Interviewer: The target is the late competence development protein ComFB: MSIDFTSIHNHNENAVFEAVLAAAPAHPGLAGDGELLADVACFALNRLQPRYIRHAVDFSFYLSEREREESARQIAEAVDFAFGFVQARVAMRARG

The starting binder is a nanobody: EVQLVESGGGLVQPGGSLRLSCAASGFTSNIIADGWFRQAPGQEREFVAAISRSGLFTDYSDSAEGRFTISRDNAKNTVYLQMNSLKPEDTGVYFCARAEKVSPTYTKIVWGQGTQVTVSS

Here is the predicted structure of the unmutated complex.
Amino acid sequence: MSIDFTSIHNHNENAVFEAVLAAAPAHPGLAGDGELLADVACFALNRLQPRYIRHAVDFSFYLSEREREESARQIAEAVDFAFGFVQARVAMRARG
Amino acid sequence: EVQLVESGGGLVQPGGSLRLSCAASGFTSNIIADGWFRQAPGQEREFVAAISRSGLFTDYSDSAEGRFTISRDNAKNTVYLQMNSLKPEDTGVYFCARAEKVSPTYTKIVWGQGTQVTVSS
Repeated sequence: MSIDFTSIHNHNENAVFEAVLAAAPAHPGLAGDGELLADVACFALNRLQPRYIRHAVDFSFYLSEREREESARQIAEAVDFAFGFVQARVAMRARG
Repeated sequence: EVQLVESGGGLVQPGGSLRLSCAASGFTSNIIADGWFRQAPGQEREFVAAISRSGLFTDYSDSAEGRFTISRDNAKNTVYLQMNSLKPEDTGVYFCARAEKVSPTYTKIVWGQGTQVTVSS
């Protein structure tokens, strides 16, 4: 018997990654540093309700338009918050 | 430009409580987050707590977790820090800060002038 756990993924990942890349230009101190951008994505994912799925079409098929809009707003807010958090911590380290 | 004014600091005994307020005034751009930082004499300013623009997301330092609560009232343009179970090591000047997205390529951080919190027996 072979069990393939690699088919499980967090549905929020692609939306968060796209949102991080879209918002990065507003944060020039972070935008050129892939490690910091990954930290931003990680912090954002950890604050969102996880949505583990095996089949992306099934999840999207069952969401209402209101639910899709609310999810997009929450993801954007989480990403903005993560950028602010990471940027503040970088500024504190540079001063120390 | 937005201006931030802290209030609510003071002298309190260990185990006591204080509620700090950060009132924002002036022109406000797209808010990313508000936060509280503190600085004890001879030490660097350290993160205490942060809250997202709607209040949906919060974050706390290890020392604040479980004792402090950040909240906001957007109708009053005010952010609060409820501090319970205060300890002498919480002594310092508490600053509020706001991160704002001014343009698609520029984010600004604005700081208040601070309010003193002293915890001693």

Where do they meet?

Designer: Mostly along a target helix bearing acidic Glu77 and Asp80 and hydrophobic Phe81, Phe85 and Met92. The nanobody's CDR2 loop covers Glu77 and Phe81 and reaches the target's Arg47, while CDR1 meets Asp80 and the framework meets Phe85 and Met92. CDR3 lies against the target's Ala26 and His27. Numbering is sequential along each chain, with no antibody scheme. The structures are predictions, and every binding outcome is computed from them rather than measured.

Interviewer: The first trial changes the binder's CDR3 with K101R. What happens?

Designer: Lys101 rests against the target's Ala26. With arginine, computed binding goes up, and this becomes the working design. Arg101 keeps that contact and adds a hydrogen bond to the target's His27 and a salt bridge to its Asp80, although the binder's Phe37 leaves the target's Met92. Arginine's broad guanidinium group probably bridges neighbors that lysine's single amine cannot.

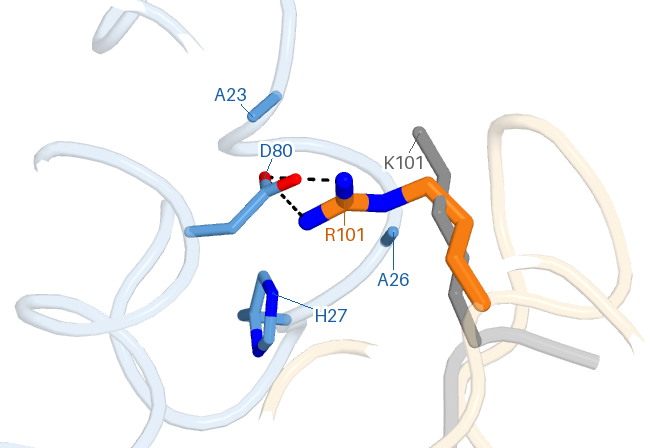
K101R is shown with the old side chain in gray, the new one in orange, and target residues Ala23, Ala26, His27 and Asp80 in blue. The close-ups each come from a single predicted structure, whose polar contacts are dashed; the text counts only contacts that most of the models share.

Interviewer: What about I32L, in CDR1?

Designer: Ile32 touches the target's Asp80. The variant ranks better, so Leu32 joins Arg101 in the working design. Leucine reaches the target's Gly84 as well as Asp80. The framework contacts shift too: Phe37 and Arg45 settle against the target's Met92, and Phe47 trades Met92 for the target's Phe85. Branching farther from the backbone may let leucine fit the shallow space that glycine leaves on the helix.

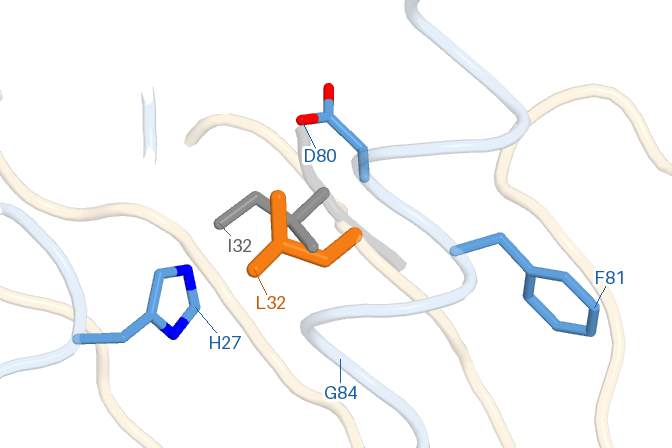
I32L is shown with target residues His27, Asp80, Phe81 and Gly84.

Interviewer: And A99H, in CDR3?

Designer: Ala99 also lies against the target's Gly84. Computed binding is about level, so alanine stays. His99 adds contact with the target's Gln87, and the binder's Asn30 gains a hydrogen bond to the target's Asp80. However, the binder loses the hydrogen bond from Arg101 to target His27 and the one joining the backbones of Thr107 and target Ala26. The gains and losses may cancel.

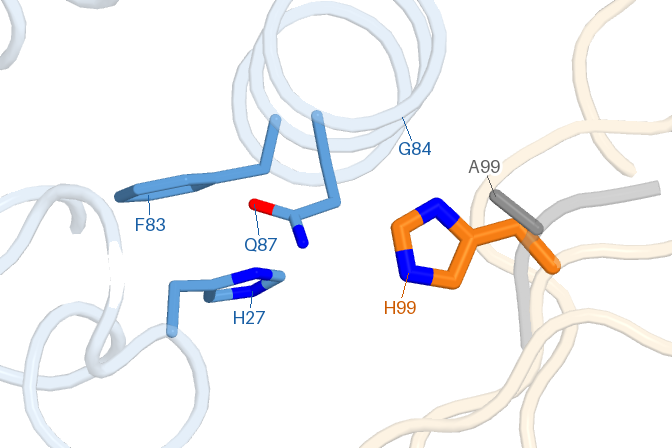
A99H is shown with target residues His27, Phe83, Gly84 and Gln87.

Interviewer: How does L56I fare in CDR2?

Designer: Leu56 leans on the target's Gln74. The variant ranks about the same and is not kept. Isoleucine touches the target's Glu77 instead, apparently an even trade.

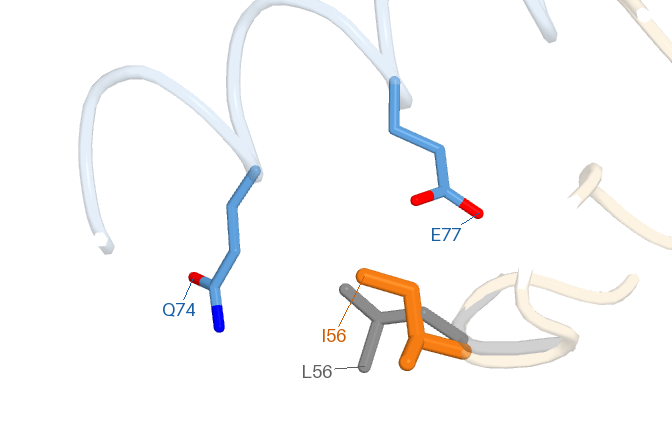
L56I is shown with target residues Gln74 and Glu77.

Interviewer: What does T58Y do in the same loop?

Designer: Thr58 only grazes the target's Arg47 and Phe81. Computed binding hardly moves, and threonine stays. Tyrosine makes the same marginal contacts, which suggests that its ring adds bulk away from the interface.

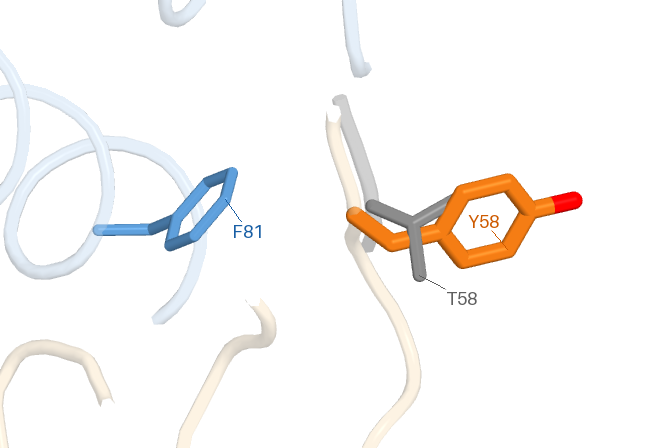
T58Y is shown with target residue Phe81.

Interviewer: And S52K, also in CDR2?

Designer: Ser52 hydrogen-bonds to the target's Glu77 and nestles against both that residue and Phe81. Computed binding goes down sharply, and the change is dropped. The variant cannot be placed reliably on the target, so its contacts are unknown. Lysine might seem a natural partner for glutamate, but it is probably too long for the space that serine occupies.

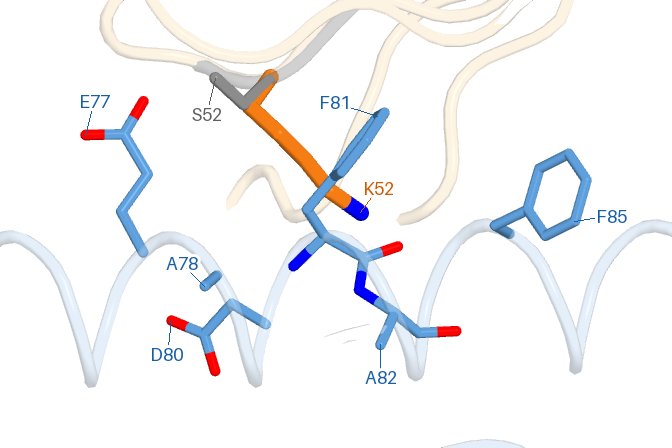
S52K is overlaid on the working design's pose, with target residues including Glu77, Asp80 and Phe81.

Interviewer: What comes of T105Y, in CDR3?

Designer: Thr105 skims the target's Pro25, Ala26 and Pro28. The ranking is essentially unchanged, so the working design stands. Tyrosine does settle against Pro25, as aromatic rings often do with proline, but the contact may be too peripheral to matter.

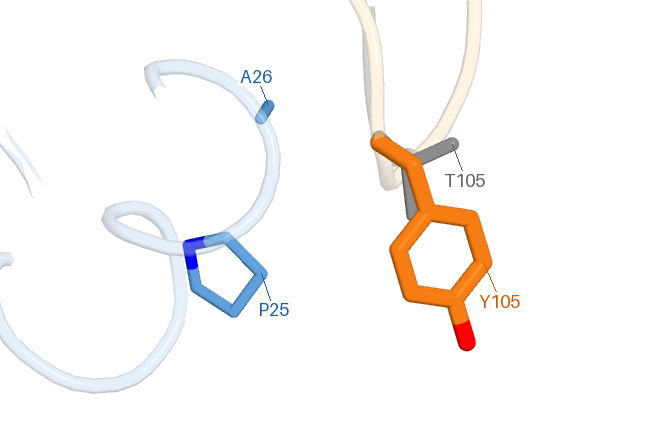
T105Y is shown with target residues Pro25 and Ala26.

Interviewer: And nearby, T107R?

Designer: Thr107 sits against the target's Ala26 and His27, hydrogen-bonding to the backbone of Ala26 and to the target's Gln87. With arginine the design ranks far worse, so threonine remains. No dependable arrangement of the complex emerges. The likely trouble is that a long, charged side chain cannot fit between His27 and the helix while preserving those bonds.

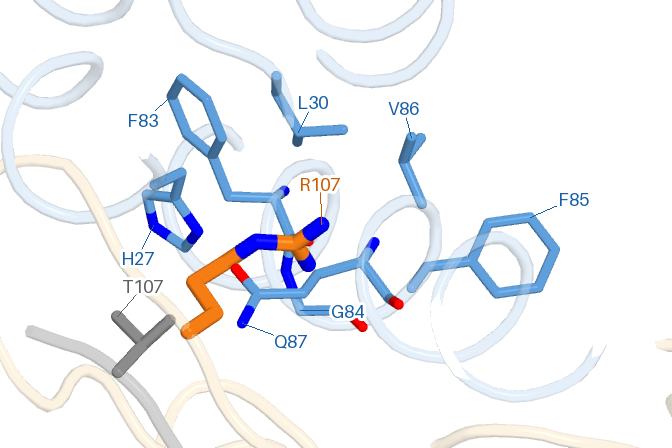
T107R is overlaid on the working design's pose, with target residues including His27, Phe83, Gly84 and Gln87.

Interviewer: Back in CDR1, what about L32H?

Designer: Leu32 covers the target's Asp80 and Gly84. Computed binding goes far down, and leucine is retained. The predicted placement is too uncertain to give contacts. A flat, polar ring may be a poor substitute where the aliphatic isoleucine and leucine both fit.

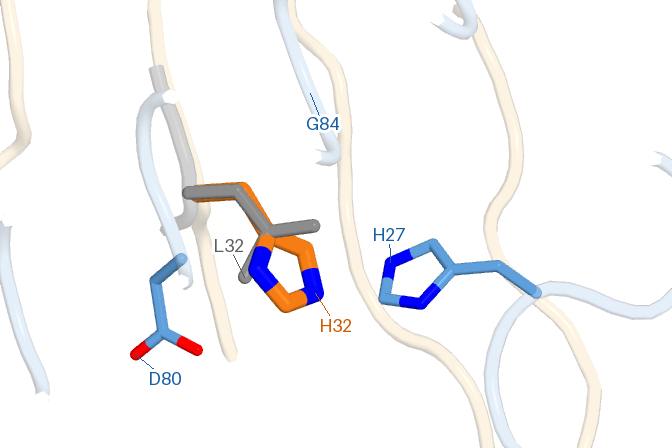
L32H is shown with target residues His27, Asp80 and Gly84.

Interviewer: What happens with T58M?

Designer: Thr58 is still at the fringe of the target's Arg47 and Phe81. This variant ranks level with the working design and is set aside. Methionine engages them no more closely, so flexibility seems to offer no more here than tyrosine's bulk.

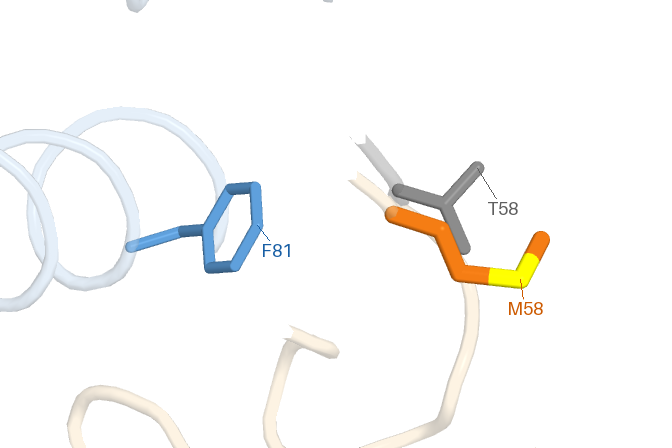
T58M is shown with target residue Phe81.

Interviewer: And S54Y, in CDR2?

Designer: Ser54 hydrogen-bonds to the target's Glu77 through both backbone and side chain. The variant ranks worse, so serine stays. Tyr54 keeps the backbone bond and lies against Glu77, but the side-chain bond disappears. The binder's Leu56 gains packing and a backbone bond with Glu77, while its Arg53 loses both, along with its packing against the target's Asp80. Tyrosine probably carries its hydroxyl too far out to replace serine's, and its bulk may displace the loop.

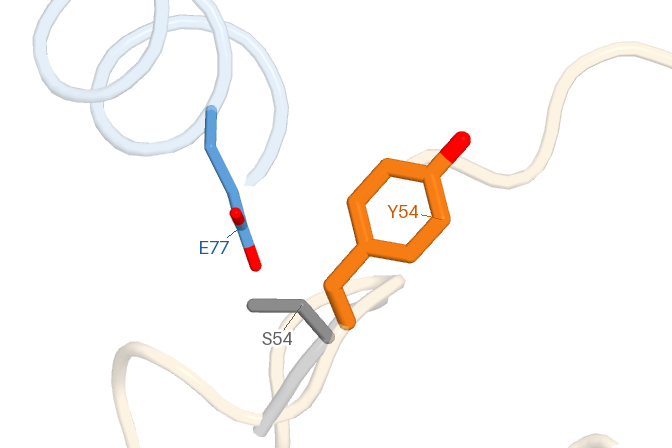
S54Y is shown with target residue Glu77.

Interviewer: How does F57S turn out?

Designer: Phe57, in CDR2, lies among the target's Arg47, Glu77, Ala78 and Phe81. Serine sends computed binding steeply down and is not kept. There is no trustworthy model of the new contacts, but removing the ring presumably leaves a gap that a small polar group cannot fill.

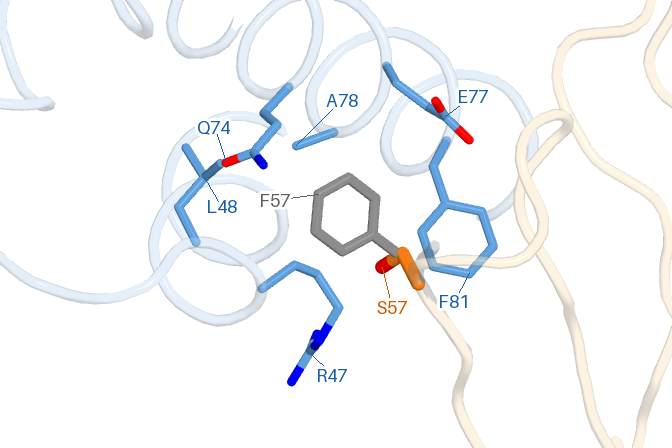
F57S is overlaid on the working design's pose, with target residues including Arg47, Glu77, Ala78 and Phe81.

Interviewer: What about F57E at that position?

Designer: This replaces the same ring, between the target's Arg47 and the helix. It too ranks far worse, and phenylalanine stays. Again the placement is uncertain. Glutamate could in principle pair with Arg47, but it would also approach the target's acidic Glu77. Since neutral serine also does badly, lost aromatic packing is the simplest shared explanation.

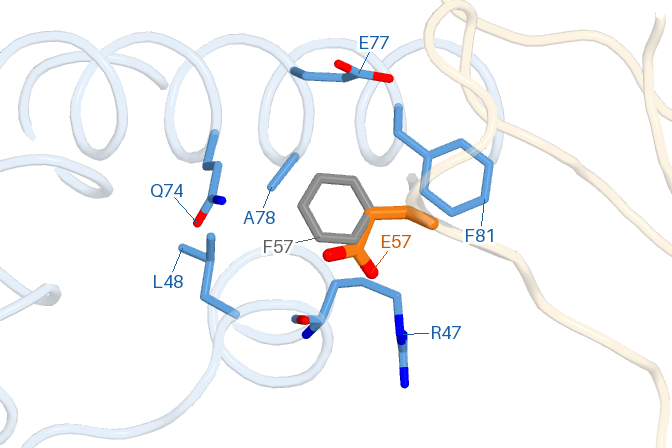
F57E is overlaid on the working design's pose, with target residues including Arg47, Glu77, Ala78 and Phe81.

Interviewer: And I51M, in CDR2?

Designer: Ile51 scarcely reaches the target's Phe81. Computed binding holds about steady, and the change is not adopted. Methionine is similarly remote, which probably explains the result. Elsewhere, the binder's Arg45 comes near the target's like-charged Arg95, with no evident net cost.

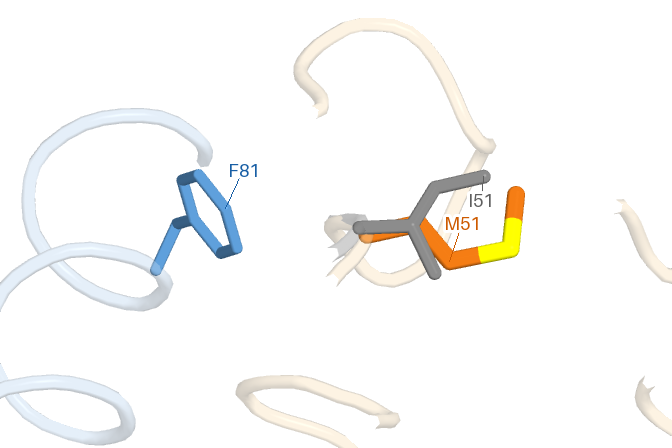
I51M is shown with target residue Phe81.

Interviewer: What does T58A do?

Designer: Thr58 has only its glancing contacts with the target's Arg47 and Phe81. The design ranks much the same, so threonine remains. Alanine just brushes Phe81, and the binder's Arg45 again nears the target's Arg95. With tyrosine, methionine and alanine all tolerated, this side chain appears to contribute little.

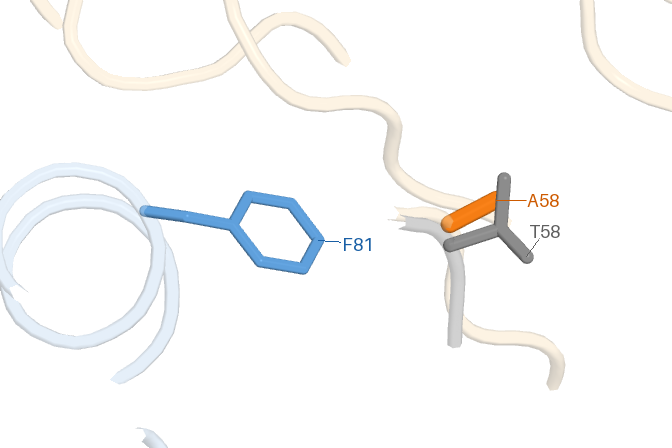
T58A is shown with target residue Phe81.

Interviewer: And next door, D59G?

Designer: In the working design Asp59 touches the target's Phe43, and in the starting model it forms a salt bridge with the target's Arg47. Computed binding goes down, so aspartate is kept. Glycine makes only faint contact with the target's Arg47 and Phe81. Lost packing, lost charge attraction or a looser backbone could each contribute.

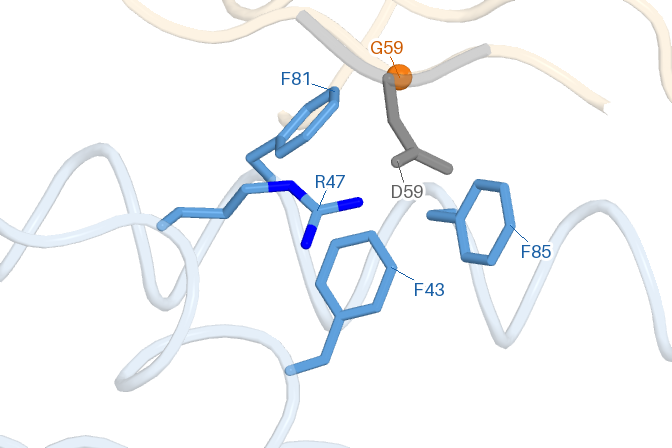
D59G is shown with target residues Phe43, Arg47, Phe81 and Phe85.

Interviewer: What about T107S, in CDR3?

Designer: Thr107 presses against the target's Ala26 and His27, with hydrogen bonds to its Ala26 and Gln87. The variant ranks better and becomes the working design. Serine keeps those bonds and exchanges the packing for a hydrogen bond to His27. Shedding the methyl group probably lets the hydroxyl find a better angle in a tight space, which would also explain the result with arginine.

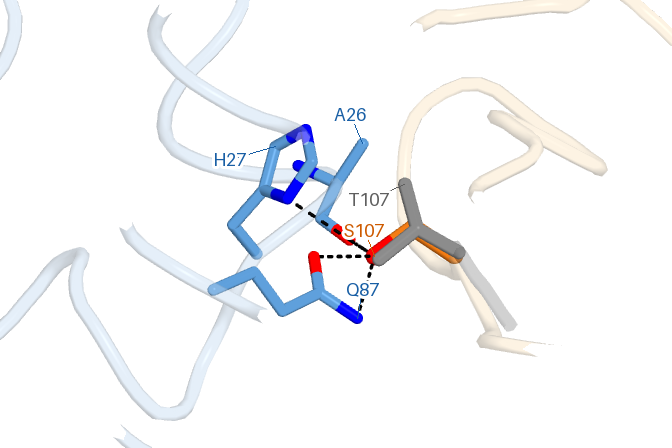
T107S is shown with target residues Ala26, His27 and Gln87.

Interviewer: Which design ranks best overall?

Designer: The one carrying K101R, I32L and T107S. It ranks far better than the start, and its interface is predicted with confidence. Its sequence is: EVQLVESGGGLVQPGGSLRLSCAASGFTSNILADGWFRQAPGQEREFVAAISRSGLFTDYSDSAEGRFTISRDNAKNTVYLQMNSLKPEDTGVYFCARAERVSPTYSKIVWGQGTQVTVSS

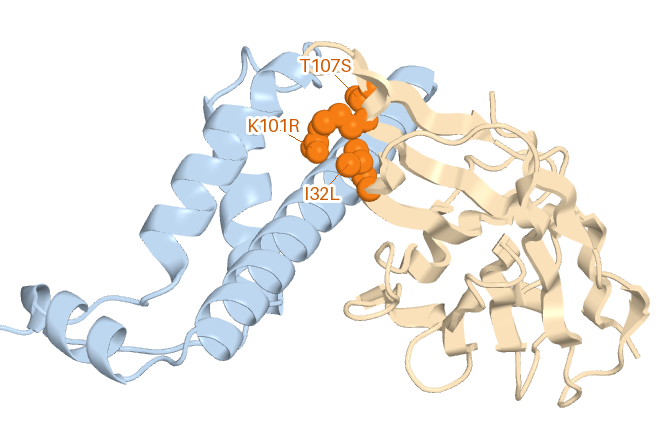
The whole final complex is shown with the target in pale blue, the binder in pale orange, and the side chains changed by I32L, K101R and T107S as orange spheres.

Interviewer: So what does this target want from a binder?

Designer: In CDR2, the predictions favor small hydrogen-bonding serines at 52 and 54 facing the target's Glu77, an aromatic ring at 57 against its Phe81, and aspartate at 59 near its Phe43 and Arg47. In CDR1, they favor leucine at 32 over the target's Asp80 and Gly84. In CDR3, they favor arginine at 101 linking the target's His27 and Asp80, and serine at 107 bonding to its Ala26, His27 and Gln87.

The changes tried at binder positions 51, 56, 58, 99 and 105 make little difference. The predictions argue against large side chains at 52, 54 or 107, histidine at 32, and giving up the ring at 57 or the side chain at 59. The gains in computed binding all come from conservative changes at positions already touching the target.